User: The target is the glutaredoxin domain of human prostaglandin E synthase 2: SAAQLSLSSRLQLTLYQYKTCPFCSKVRAFLDFHALPYQVVEVNPVRRAEIKFSSYRKVPILVAQEGESSQQLNDSSVIISALKTYLVSGQPLEEIITYYPAMK

The starting antibody Fv is: VH: QVQLVQSGAEVKKPGSSVKVSCKASGGKFDDHYISWVRQAPGQGLEYLGEVYPHYGDTNYNKKFKGRVTITADKSTSTAYMELSSLRSEDTAVYYCARSDNFVREYGITLRYWGQGTMVTVSS VL: DVVMTQSPLSLPVTLGQPASISCRSSQSLLSSFGNIALNWFQQRPGQSPRRLIYKASNRSSGVPDRFSGSGSGTDFTLKISRVEAEDVGVYYCMQSLQSPNTFGQGTKLEIK

Predicted complex (target, then binder):
């Protein structure tokens, strides 16, 4: 809908992934289905230098920037749940993530 | 609401060192770059470097090679900038500033600024 | 280091009139993530700098809509549609593409 397109245009999304990981594929499918644009970062599975900012050492990790706020979302189910809530409610992601365990 | 409060003004002799503190409140201190910027009287802004408090990673402006050290103490939510071998041209107001984000590729954009600390170097 | 060049360095403006400040970088500020790493700051007399614009055109929270940023590549502009007395100060552009961040020389805006 026009409202969901407006909400989706507010987000800059970066997905840290392994291309072959099924949980990462689930997230990509969700993002593609909702036409949420995203940048992909392929993580080196040995060095993992690309996610050195994170104490969570698995993929997928989604970093979302909404306006001046950046949030980290861990785990495919949490990523999808938080984004569904965002698209339905229009609440800032910064608020939505408070309903989940700390993710950094 | 994010606030950055800096230590008070200092008068130093040439050859000595100064250490300026920047106490942050509001938000998650560990997950935001803290930068240091200085401004000599009547002059423009000059970037010194930054620290990522979570891991203590730093980058410095090469102009200050070996003279500047930037650190962070997570337990007190305080960042520090130390400048050694002071010269008269180091007389300036020193500002700390904080970014919004933890991903370097989004940029260190200096959203929040401290009140500044005047450091005067004179004999 | 990326060199940032501002013009003009001094900008006297009549109250209520538009103002335009130019900033040029020595290399493109387009990041690999597609962001334009150009920021604008205002420093009023006796105060700390305040970020006005990030990502070349995005206003920071609390910044009046009479301020707008534009540009891409290496050429950028800050515009004030109608200058008010409170806009007196020095304006700086800054690139945030690569370390160290670097500032332009500053543009002093004055009411004439």
């Amino acid at each position: 809908s026009a409202a969901q397109l407006s909400l989706s245009s507010r987000l800059q999304l970066t997905l840290y992934q392994y291309k072959t990981c099924p949980f990462c594929s689930k997230v990509r499918a969700f993002l593609d289905f909702h036409a949420l644009p995203y940048q992909v970062v392929e993580v080196n599975p040995v060095r993992r230098a690309e996610i050195k900012f994170s104490s969570y050492r698995k993929v997928p990790i989604l970093v979302a920037q909404e306006g001046e706020s950046s949030q980290q979302l861990n785990d495919s189910s949490v990523i999808i749940s938080a984004l569904k809530t965002y698209l339905v409610s229009g609440q800032p992601l910064e608020e939505i993530i408070t309903y989940y365990p700390a993710m950094k | 609401q994010v606030q950055l409060v800096q230590s008070g003004a200092e008068v130093k002799k040439p050859g000595s060192s100064v250490k300026v503190s920047c106490k942050a409140s509001g938000g998650k201190f560990d997950d935001h770059y803290i930068s240091w910027v200085r401004q000599a009287p009547g002059q423009g802004l000059e970037y010194l470097g930054e620290v990522y408090p979570h891991y203590g990673d730093t980058n410095y402006n090469k102009k200050f090679k070996g003279r500047v050290t930037i650190t962070a103490d997570k337990s007190t939510s305080t960042a520090y900038m130390e400048l050694s071998s002071l010269r008269s041209e180091d007389t300036a107001v020193y500002y700390c500033a904080r970014s919004d984000n933890f991903v370097r590729e989004y940029g260190i954009t200096l959203r929040y600024w401290g009140q500044g600390t005047m450091v005067t170097v004179s004999s | 280091d990326v060199v940032m060049t501002q013009s003009p360095l001094s900008l006297p403006v009549t109250l209520g009139q538009p103002a335009s400040i130019s900033c040029r970088s020595s290399q493109s500020l387009l990041s690999s993530f597609g962001n334009i790493a150009l920021n604008w700051f205002q420093q009023r007399p006796g105060q700390s700098p305040r970020r006005l614009i990030y990502k070349a055109s995005n206003r920071s929270s609390g910044v009046p809509d009479r301020f707008s940023g534009s540009g891409s590549g290496t050429d950028f502009t800050l515009k004030i549609s109608r200058v008010e007395a409170e806009d007196v100060g020095v304006y700086y552009c800054m690139q945030s593409l690569q370390s160290p961040n670097t500032f332009g020389q500053g543009t002093k805006l004055e009411i004439k």

Where do they meet?

Reply: On target strands carrying Gln12, Thr14, Val63 and Gln65, loops carrying Phe53 and Glu68, and the terminal Lys104. Binder residues are marked HC (heavy chain) or LC (light chain), and unmarked residues are the target's. Numbering is sequential along each chain. All structures and binding effects are computed, with no experimental test.

User: LC Asn35 hydrogen-bonds to Gln12. Is LC Asn35Ser predicted to strengthen or weaken binding?

Reply: Predicted to weaken it greatly. No reliable binding pose emerges. Serine may be too short to reach Gln12.

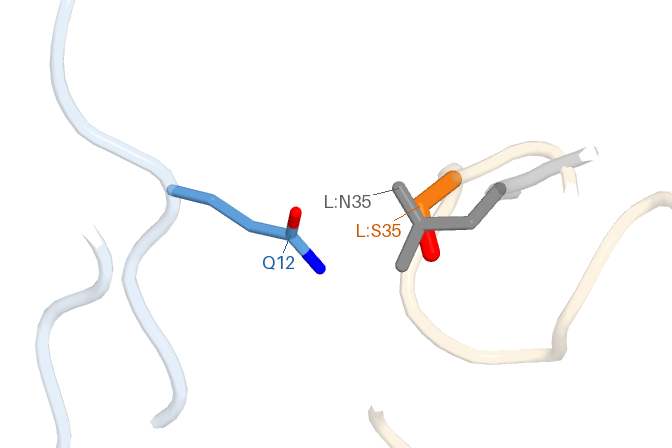
LC Asn35Ser beside Gln12, with the old side chain gray, the new one orange and the target blue. Each close-up shows one of several predicted models, with close polar atoms joined by dashes; the discussion ignores those that don't recur across predictions.

User: The backbone of LC Ser61 hydrogen-bonds to Glu68. What's the likely effect of LC Ser61Tyr?

Reply: Likely no real change. Tyrosine keeps the bond, presumably because a backbone contact depends little on the side chain.

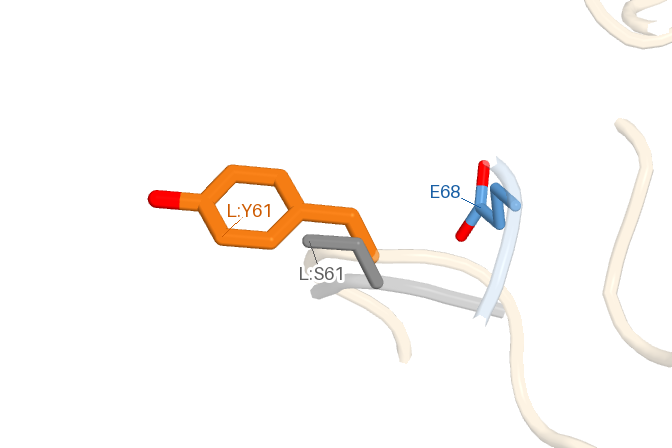
LC Ser61Tyr beside target Glu68.

User: HC Arg111 rests against Glu68 in a salt bridge. True or false: HC Arg111Lys would outperform the baseline, meaning the best design so far.

Reply: False, the two are predicted to tie. Lysine keeps both contacts, so either positive side chain seems to serve.

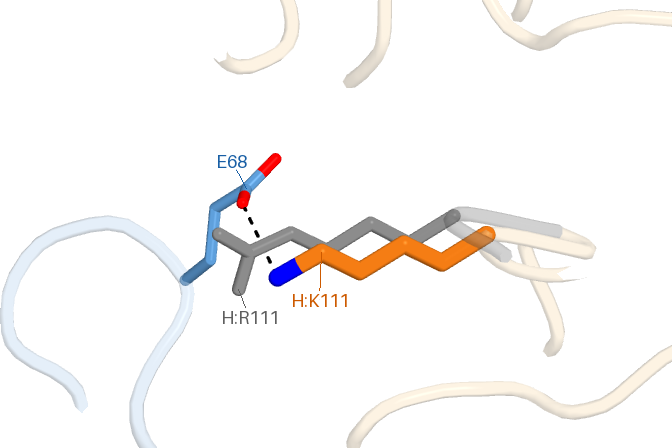
HC Arg111Lys beside target Glu68.

User: HC Tyr106 lies against Gln12, Val63 and Gln65 and hydrogen-bonds to Thr14. Should HC Tyr106Leu strengthen or weaken binding?

Reply: Neither; predicted binding stays about the same. Leucine only grazes Thr14, Val63 and Gln65. New contacts elsewhere, including LC Tyr54 with Gly67, may compensate.

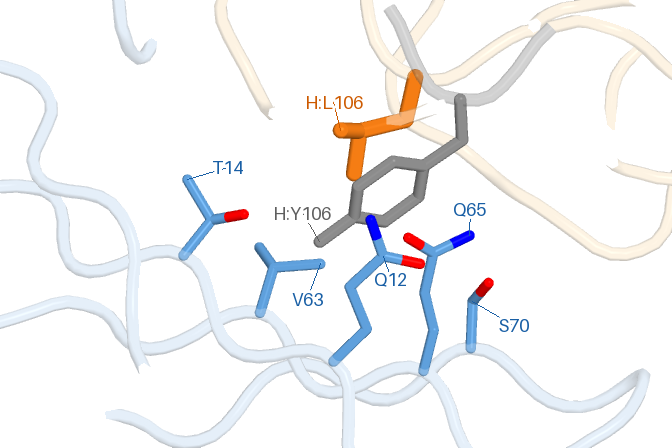
HC Tyr106Leu among target Gln12, Thr14, Val63 and Gln65.

User: What's the likely effect of changing that same tyrosine with HC Tyr106Ser?

Reply: Likely a loss in binding. The pose becomes uncertain, perhaps because serine is too small and polar to cover Val63.

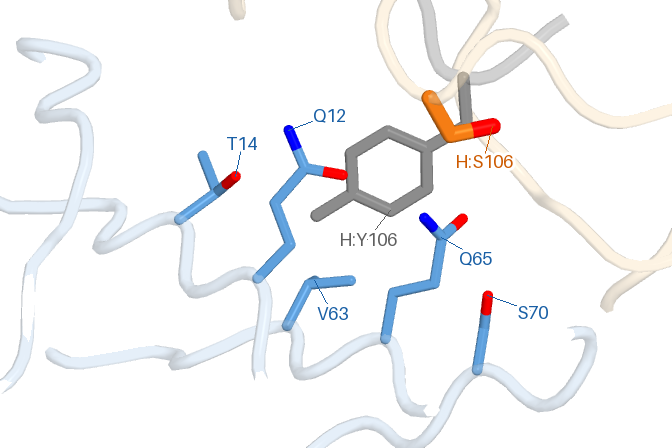
HC Tyr106Ser among target Gln12, Thr14, Val63 and Gln65.

User: True or false: HC Tyr106Phe, at the same spot, would outperform the baseline.

Reply: True, it is predicted to bind better and becomes the baseline. The ring stays against Val63 and Gln65 without the Thr14 bond, and LC Tyr54 gains contact with Gly67. This patch appears to value a nonpolar ring more than the hydroxyl.

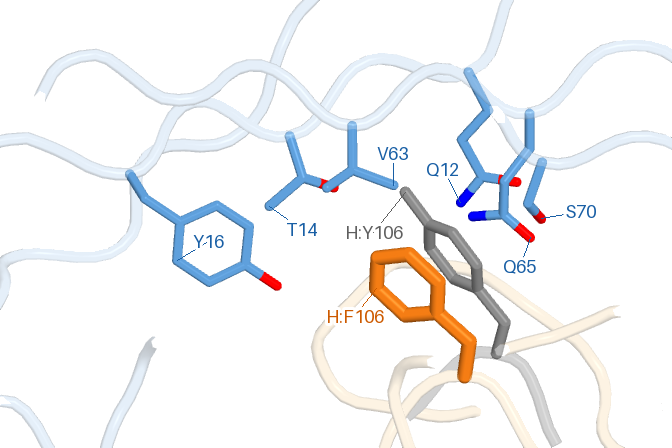
HC Tyr106Phe among target Thr14, Val63 and Gln65.

User: The next trial combines HC Phe102Asn/Phe106Ser/Arg111His with LC Lys55Tyr. HC Phe102 touches Phe53, Val63, Ser70 through Gln72, and Lys104. HC Phe106 covers Val63 and Gln65, HC Arg111 pairs with Glu68, and LC Lys55 bonds to Gln65. Stronger or weaker?

Reply: Predicted to be far weaker, with no dependable pose. Removing two rings and a salt bridge together is a plausible cause, though no single mutation can be blamed.

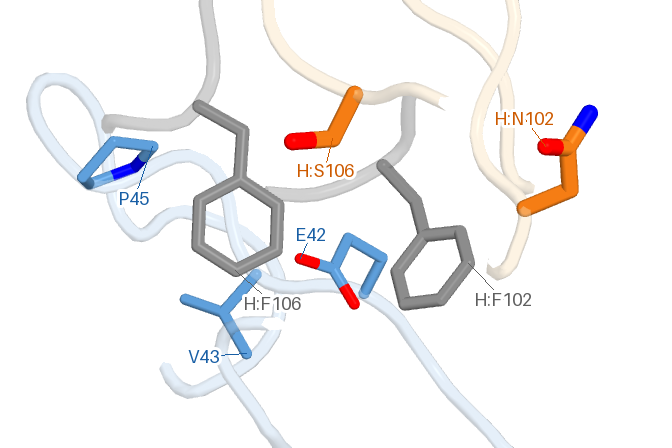
HC Phe102Asn/Phe106Ser near target Glu42, Val43 and Pro45, with the old binder overlaid on the new pose.

User: What's the likely effect of HC Phe106Tyr/Thr109Asp with LC Ala37Leu/Ser99Ile? Of these, only HC Phe106 has steady contacts, with Val63 and Gln65.

Reply: Likely no real change, so the baseline stays. Tyrosine bonds to Thr14 and the backbones of Gln12 and Val63, while HC Asp57 gains a salt bridge to Lys52. Since tyrosine alone trails phenylalanine, the other mutations may offset its return.

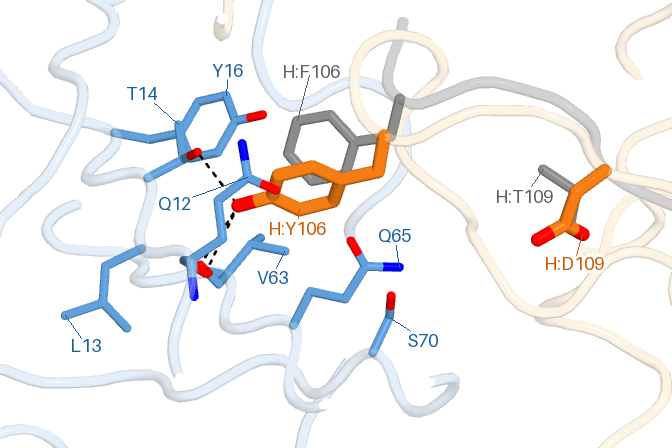
HC Phe106Tyr/Thr109Asp with target Gln12, Thr14, Val63 and Gln65.

User: HC Asp31 leans on Lys104. True or false: HC Asp31Asn would outperform the baseline.

Reply: False, it is predicted to underperform badly. Asparagine makes no steady contact, and HC Tyr52 and HC Phe102 also let go of Lys104. The negative charge may matter while this position sits against the lysine.

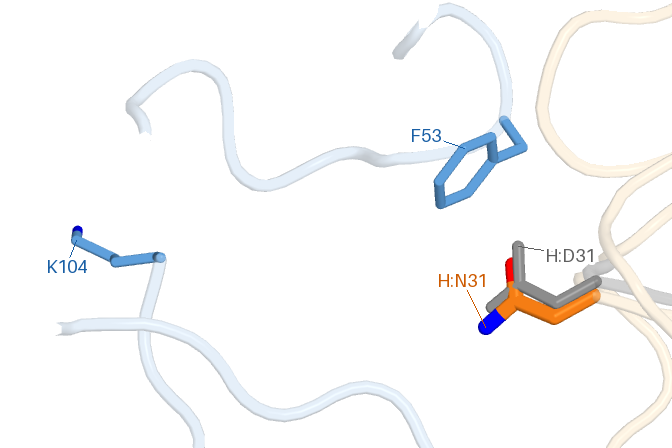
HC Asp31Asn with target Phe53 and Lys104.

User: Would HC His54Ser/Phe106Gln with LC Asn35Thr/Ser61Asn strengthen or weaken binding? In order, the old residues graze Ser55, cover Val63 and Gln65, bond to Gln12, and bond to Glu68.

Reply: Predicted to weaken it greatly, leaving no trustworthy pose. HC position 106 and LC position 35 are suspects, given their sensitivity to single mutations, but this trial cannot separate them.

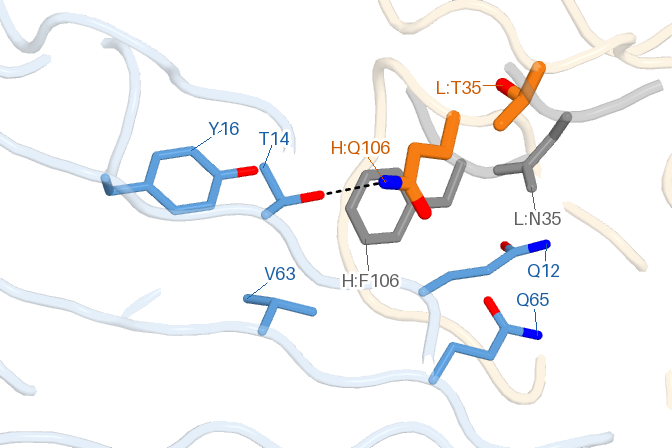
HC Phe106Gln and LC Asn35Thr with target Gln12, Val63 and Gln65.

User: What's the likely effect of HC Tyr52Met/Asp57Leu/Phe102Asn with LC Lys55Gln? HC Tyr52 bonds to Lys104, HC Asp57 has no steady partner, HC Phe102 spans the patch around Phe53 and Val63, and LC Lys55 bonds to Gln65.

Reply: Likely no real change, and the baseline stays. However, the binder sits differently: HC Met52 meets Ser89, HC Leu57 meets Gln91, HC Asn102 brushes Leu87, and LC Gln55 has no steady partner. The tie therefore says little about what the original site tolerates.

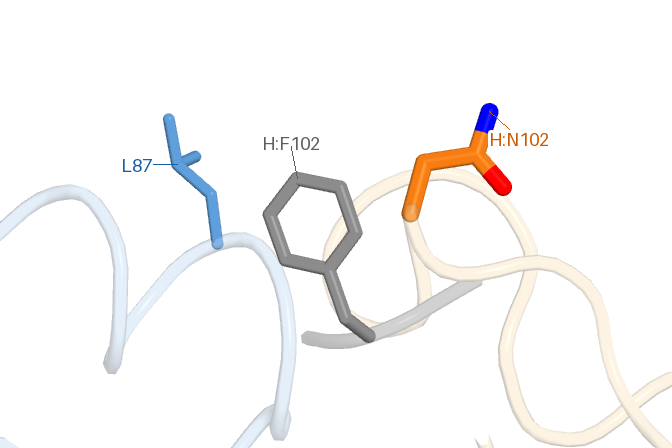
HC Phe102Asn near target Leu87, with the old binder overlaid on the new pose.

User: HC Val103 sits against Phe53. True or false: HC Val103Phe would outperform the baseline.

Reply: False, predicted binding is far worse, and no convincing pose forms. The space beside Phe53 may fit valine but be too tight for a ring.

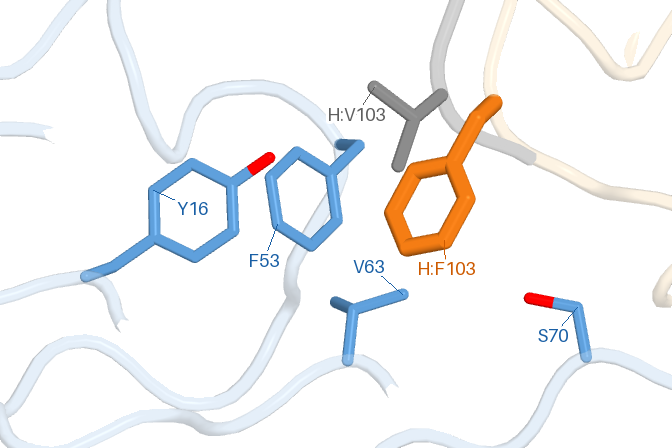
HC Val103Phe among target Tyr16, Phe53 and Val63.

User: HC Phe106 covers Val63 and Gln65. Is HC Phe106Asn predicted to strengthen or weaken binding?

Reply: Predicted to weaken it sharply. As with serine, the pose is uncertain, which suggests that small polar side chains cannot replace the ring's nonpolar surface.

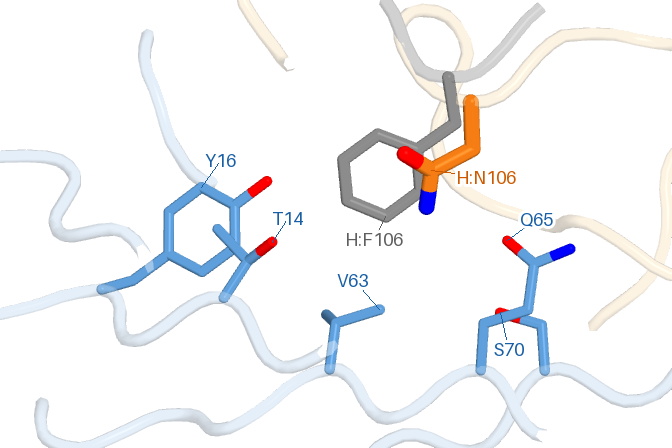
HC Phe106Asn among target Thr14, Val63 and Gln65.

User: LC Tyr54, in the framework, lies along Gly67 and Glu68 and bonds to their backbones. What's the likely effect of LC Tyr54Gln?

Reply: Likely a large loss in binding, with no reliable pose. Glutamine can form hydrogen bonds, but probably cannot support this loop as a rigid ring does.

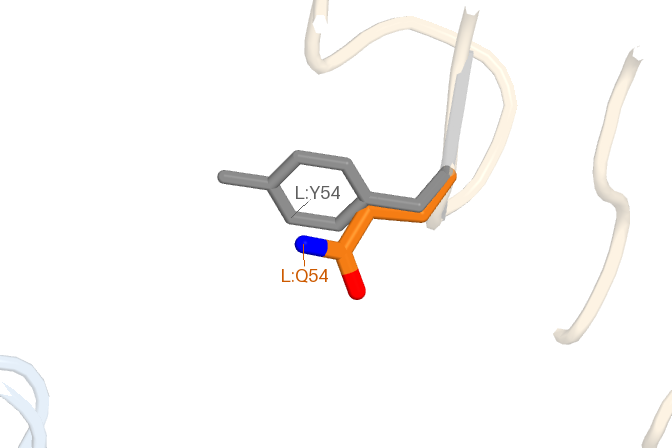
LC Tyr54Gln with the old binder overlaid on the new pose and no target residue close enough to draw.

User: HC His54 just brushes Ser55. True or false: HC His54Leu would outperform the baseline.

Reply: True, it is predicted to bind better and is carried forward. Leucine lightly touches Phe53 and Ser55, LC Phe33 gains packing against Gln39, and HC Tyr52 and HC Phe102 release Lys104. A nonpolar residue may suit the edge of Phe53, but such light contacts don't fully explain the gain.

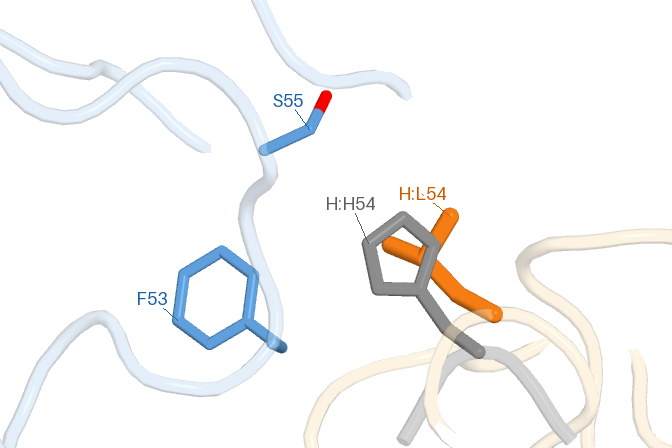
HC His54Leu beside target Phe53 and Ser55.

User: LC Phe33 covers Thr14, Gln39 and Val41, and its backbone bonds to Gln12 and Gln39. Should LC Phe33Leu strengthen or weaken binding?

Reply: Neither; predicted binding holds about level. Leucine keeps only the backbone bond to Gln39. New contacts from HC Leu54 to Ser54 and HC Tyr55 to Lys52 may make up the difference.

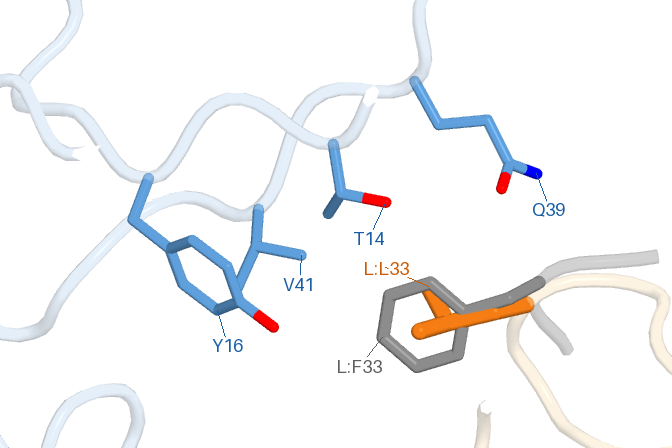
LC Phe33Leu among target Thr14, Gln39 and Val41.

User: What's the likely effect of HC Asp31Asn/Pro53Ser with LC Ala37Leu/Asn58Asp? None of these positions steadily touches the target in the baseline.

Reply: Likely a slight gain in binding, and all four are carried forward. The new residues make no steady contacts either, so the gain is unexplained. HC Asp31Asn may be tolerated now because the aspartate has already parted from Lys104.

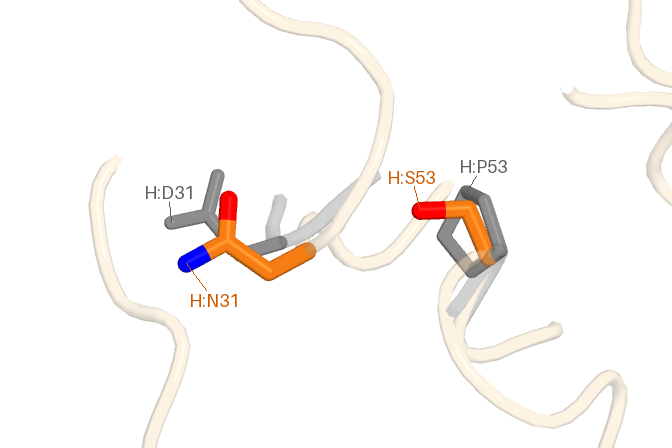
HC Asp31Asn/Pro53Ser, with no target residue close enough to draw.

User: HC Tyr52 and HC Val103 touch Phe53, HC Tyr52 and HC Tyr55 bond to that loop's backbone, and HC Arg111 pairs with Glu68. True or false: HC Tyr52Phe/Tyr55Ser/Val103Trp/Arg111Met would outperform the baseline.

Reply: False, it is predicted to fall far behind, without a credible pose. Crowding by tryptophan, lost hydrogen bonds and the missing charge could each contribute.

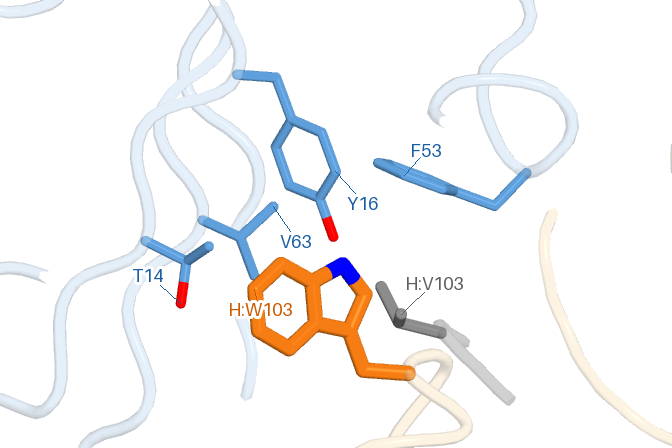
HC Val103Trp among target Tyr16, Phe53 and Val63.

User: HC Phe106 still covers Val63 and Gln65. Is HC Phe106Leu predicted to strengthen or weaken binding?

Reply: Predicted to weaken it. Leucine keeps Gln65 but loses Val63, probably because it spans less surface. That fits its earlier tie with tyrosine, which phenylalanine also beats.

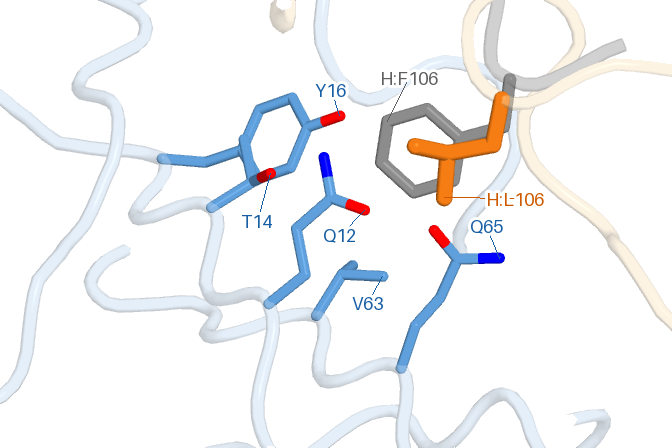
HC Phe106Leu among target Thr14, Val63 and Gln65.

User: Which design is best overall?

Reply: The one carrying HC Asp31Asn/Pro53Ser/His54Leu/Tyr106Phe and LC Ala37Leu/Asn58Asp. It is predicted to bind far better than the start, with a confidently modeled interface: VH: QVQLVQSGAEVKKPGSSVKVSCKASGGKFDNHYISWVRQAPGQGLEYLGEVYSLYGDTNYNKKFKGRVTITADKSTSTAYMELSSLRSEDTAVYYCARSDNFVREFGITLRYWGQGTMVTVSS VL: DVVMTQSPLSLPVTLGQPASISCRSSQSLLSSFGNILLNWFQQRPGQSPRRLIYKASDRSSGVPDRFSGSGSGTDFTLKISRVEAEDVGVYYCMQSLQSPNTFGQGTKLEIK

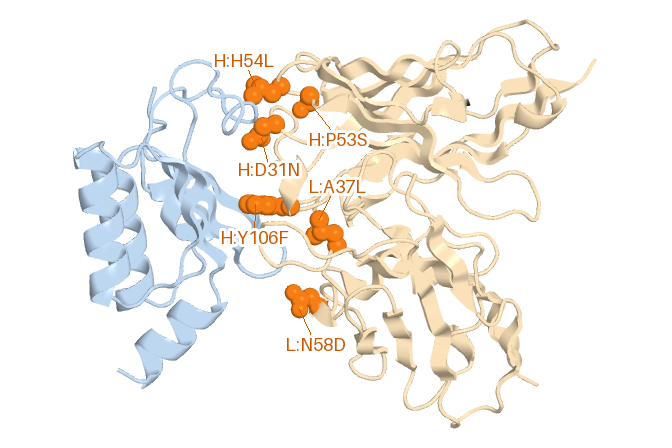
The final complex, with the target pale blue, the binder pale orange and the mutated side chains as orange spheres.

User: What does this target want from a binder?

Reply: The predictions favor a closely fitted nonpolar center: HC Phe102 across Phe53, Val63 and Ser70 through Gln72, compact HC Val103 against Phe53, and HC Phe106 over Val63 and Gln65. At the rim, they prefer leucine to histidine at HC position 54, with HC Tyr52 and HC Tyr55 bonding to the Phe53 loop's backbone.

They also favor LC Asn35 for Gln12 and LC Tyr54 along Gly67 and Glu68. Positive charges from LC Arg51 and HC Arg111 meet Glu68, and lysine serves equally at the latter. LC position 61 tolerates tyrosine, and LC position 33 tolerates leucine.

The predictions argue against small polar residues at HC position 106, a bulky ring at HC position 103, shortening LC Asn35, and removing the ring of LC Tyr54. Neutralizing HC Asp31 looks costly while it touches Lys104, so each mutation should be judged against the contacts of the design it enters.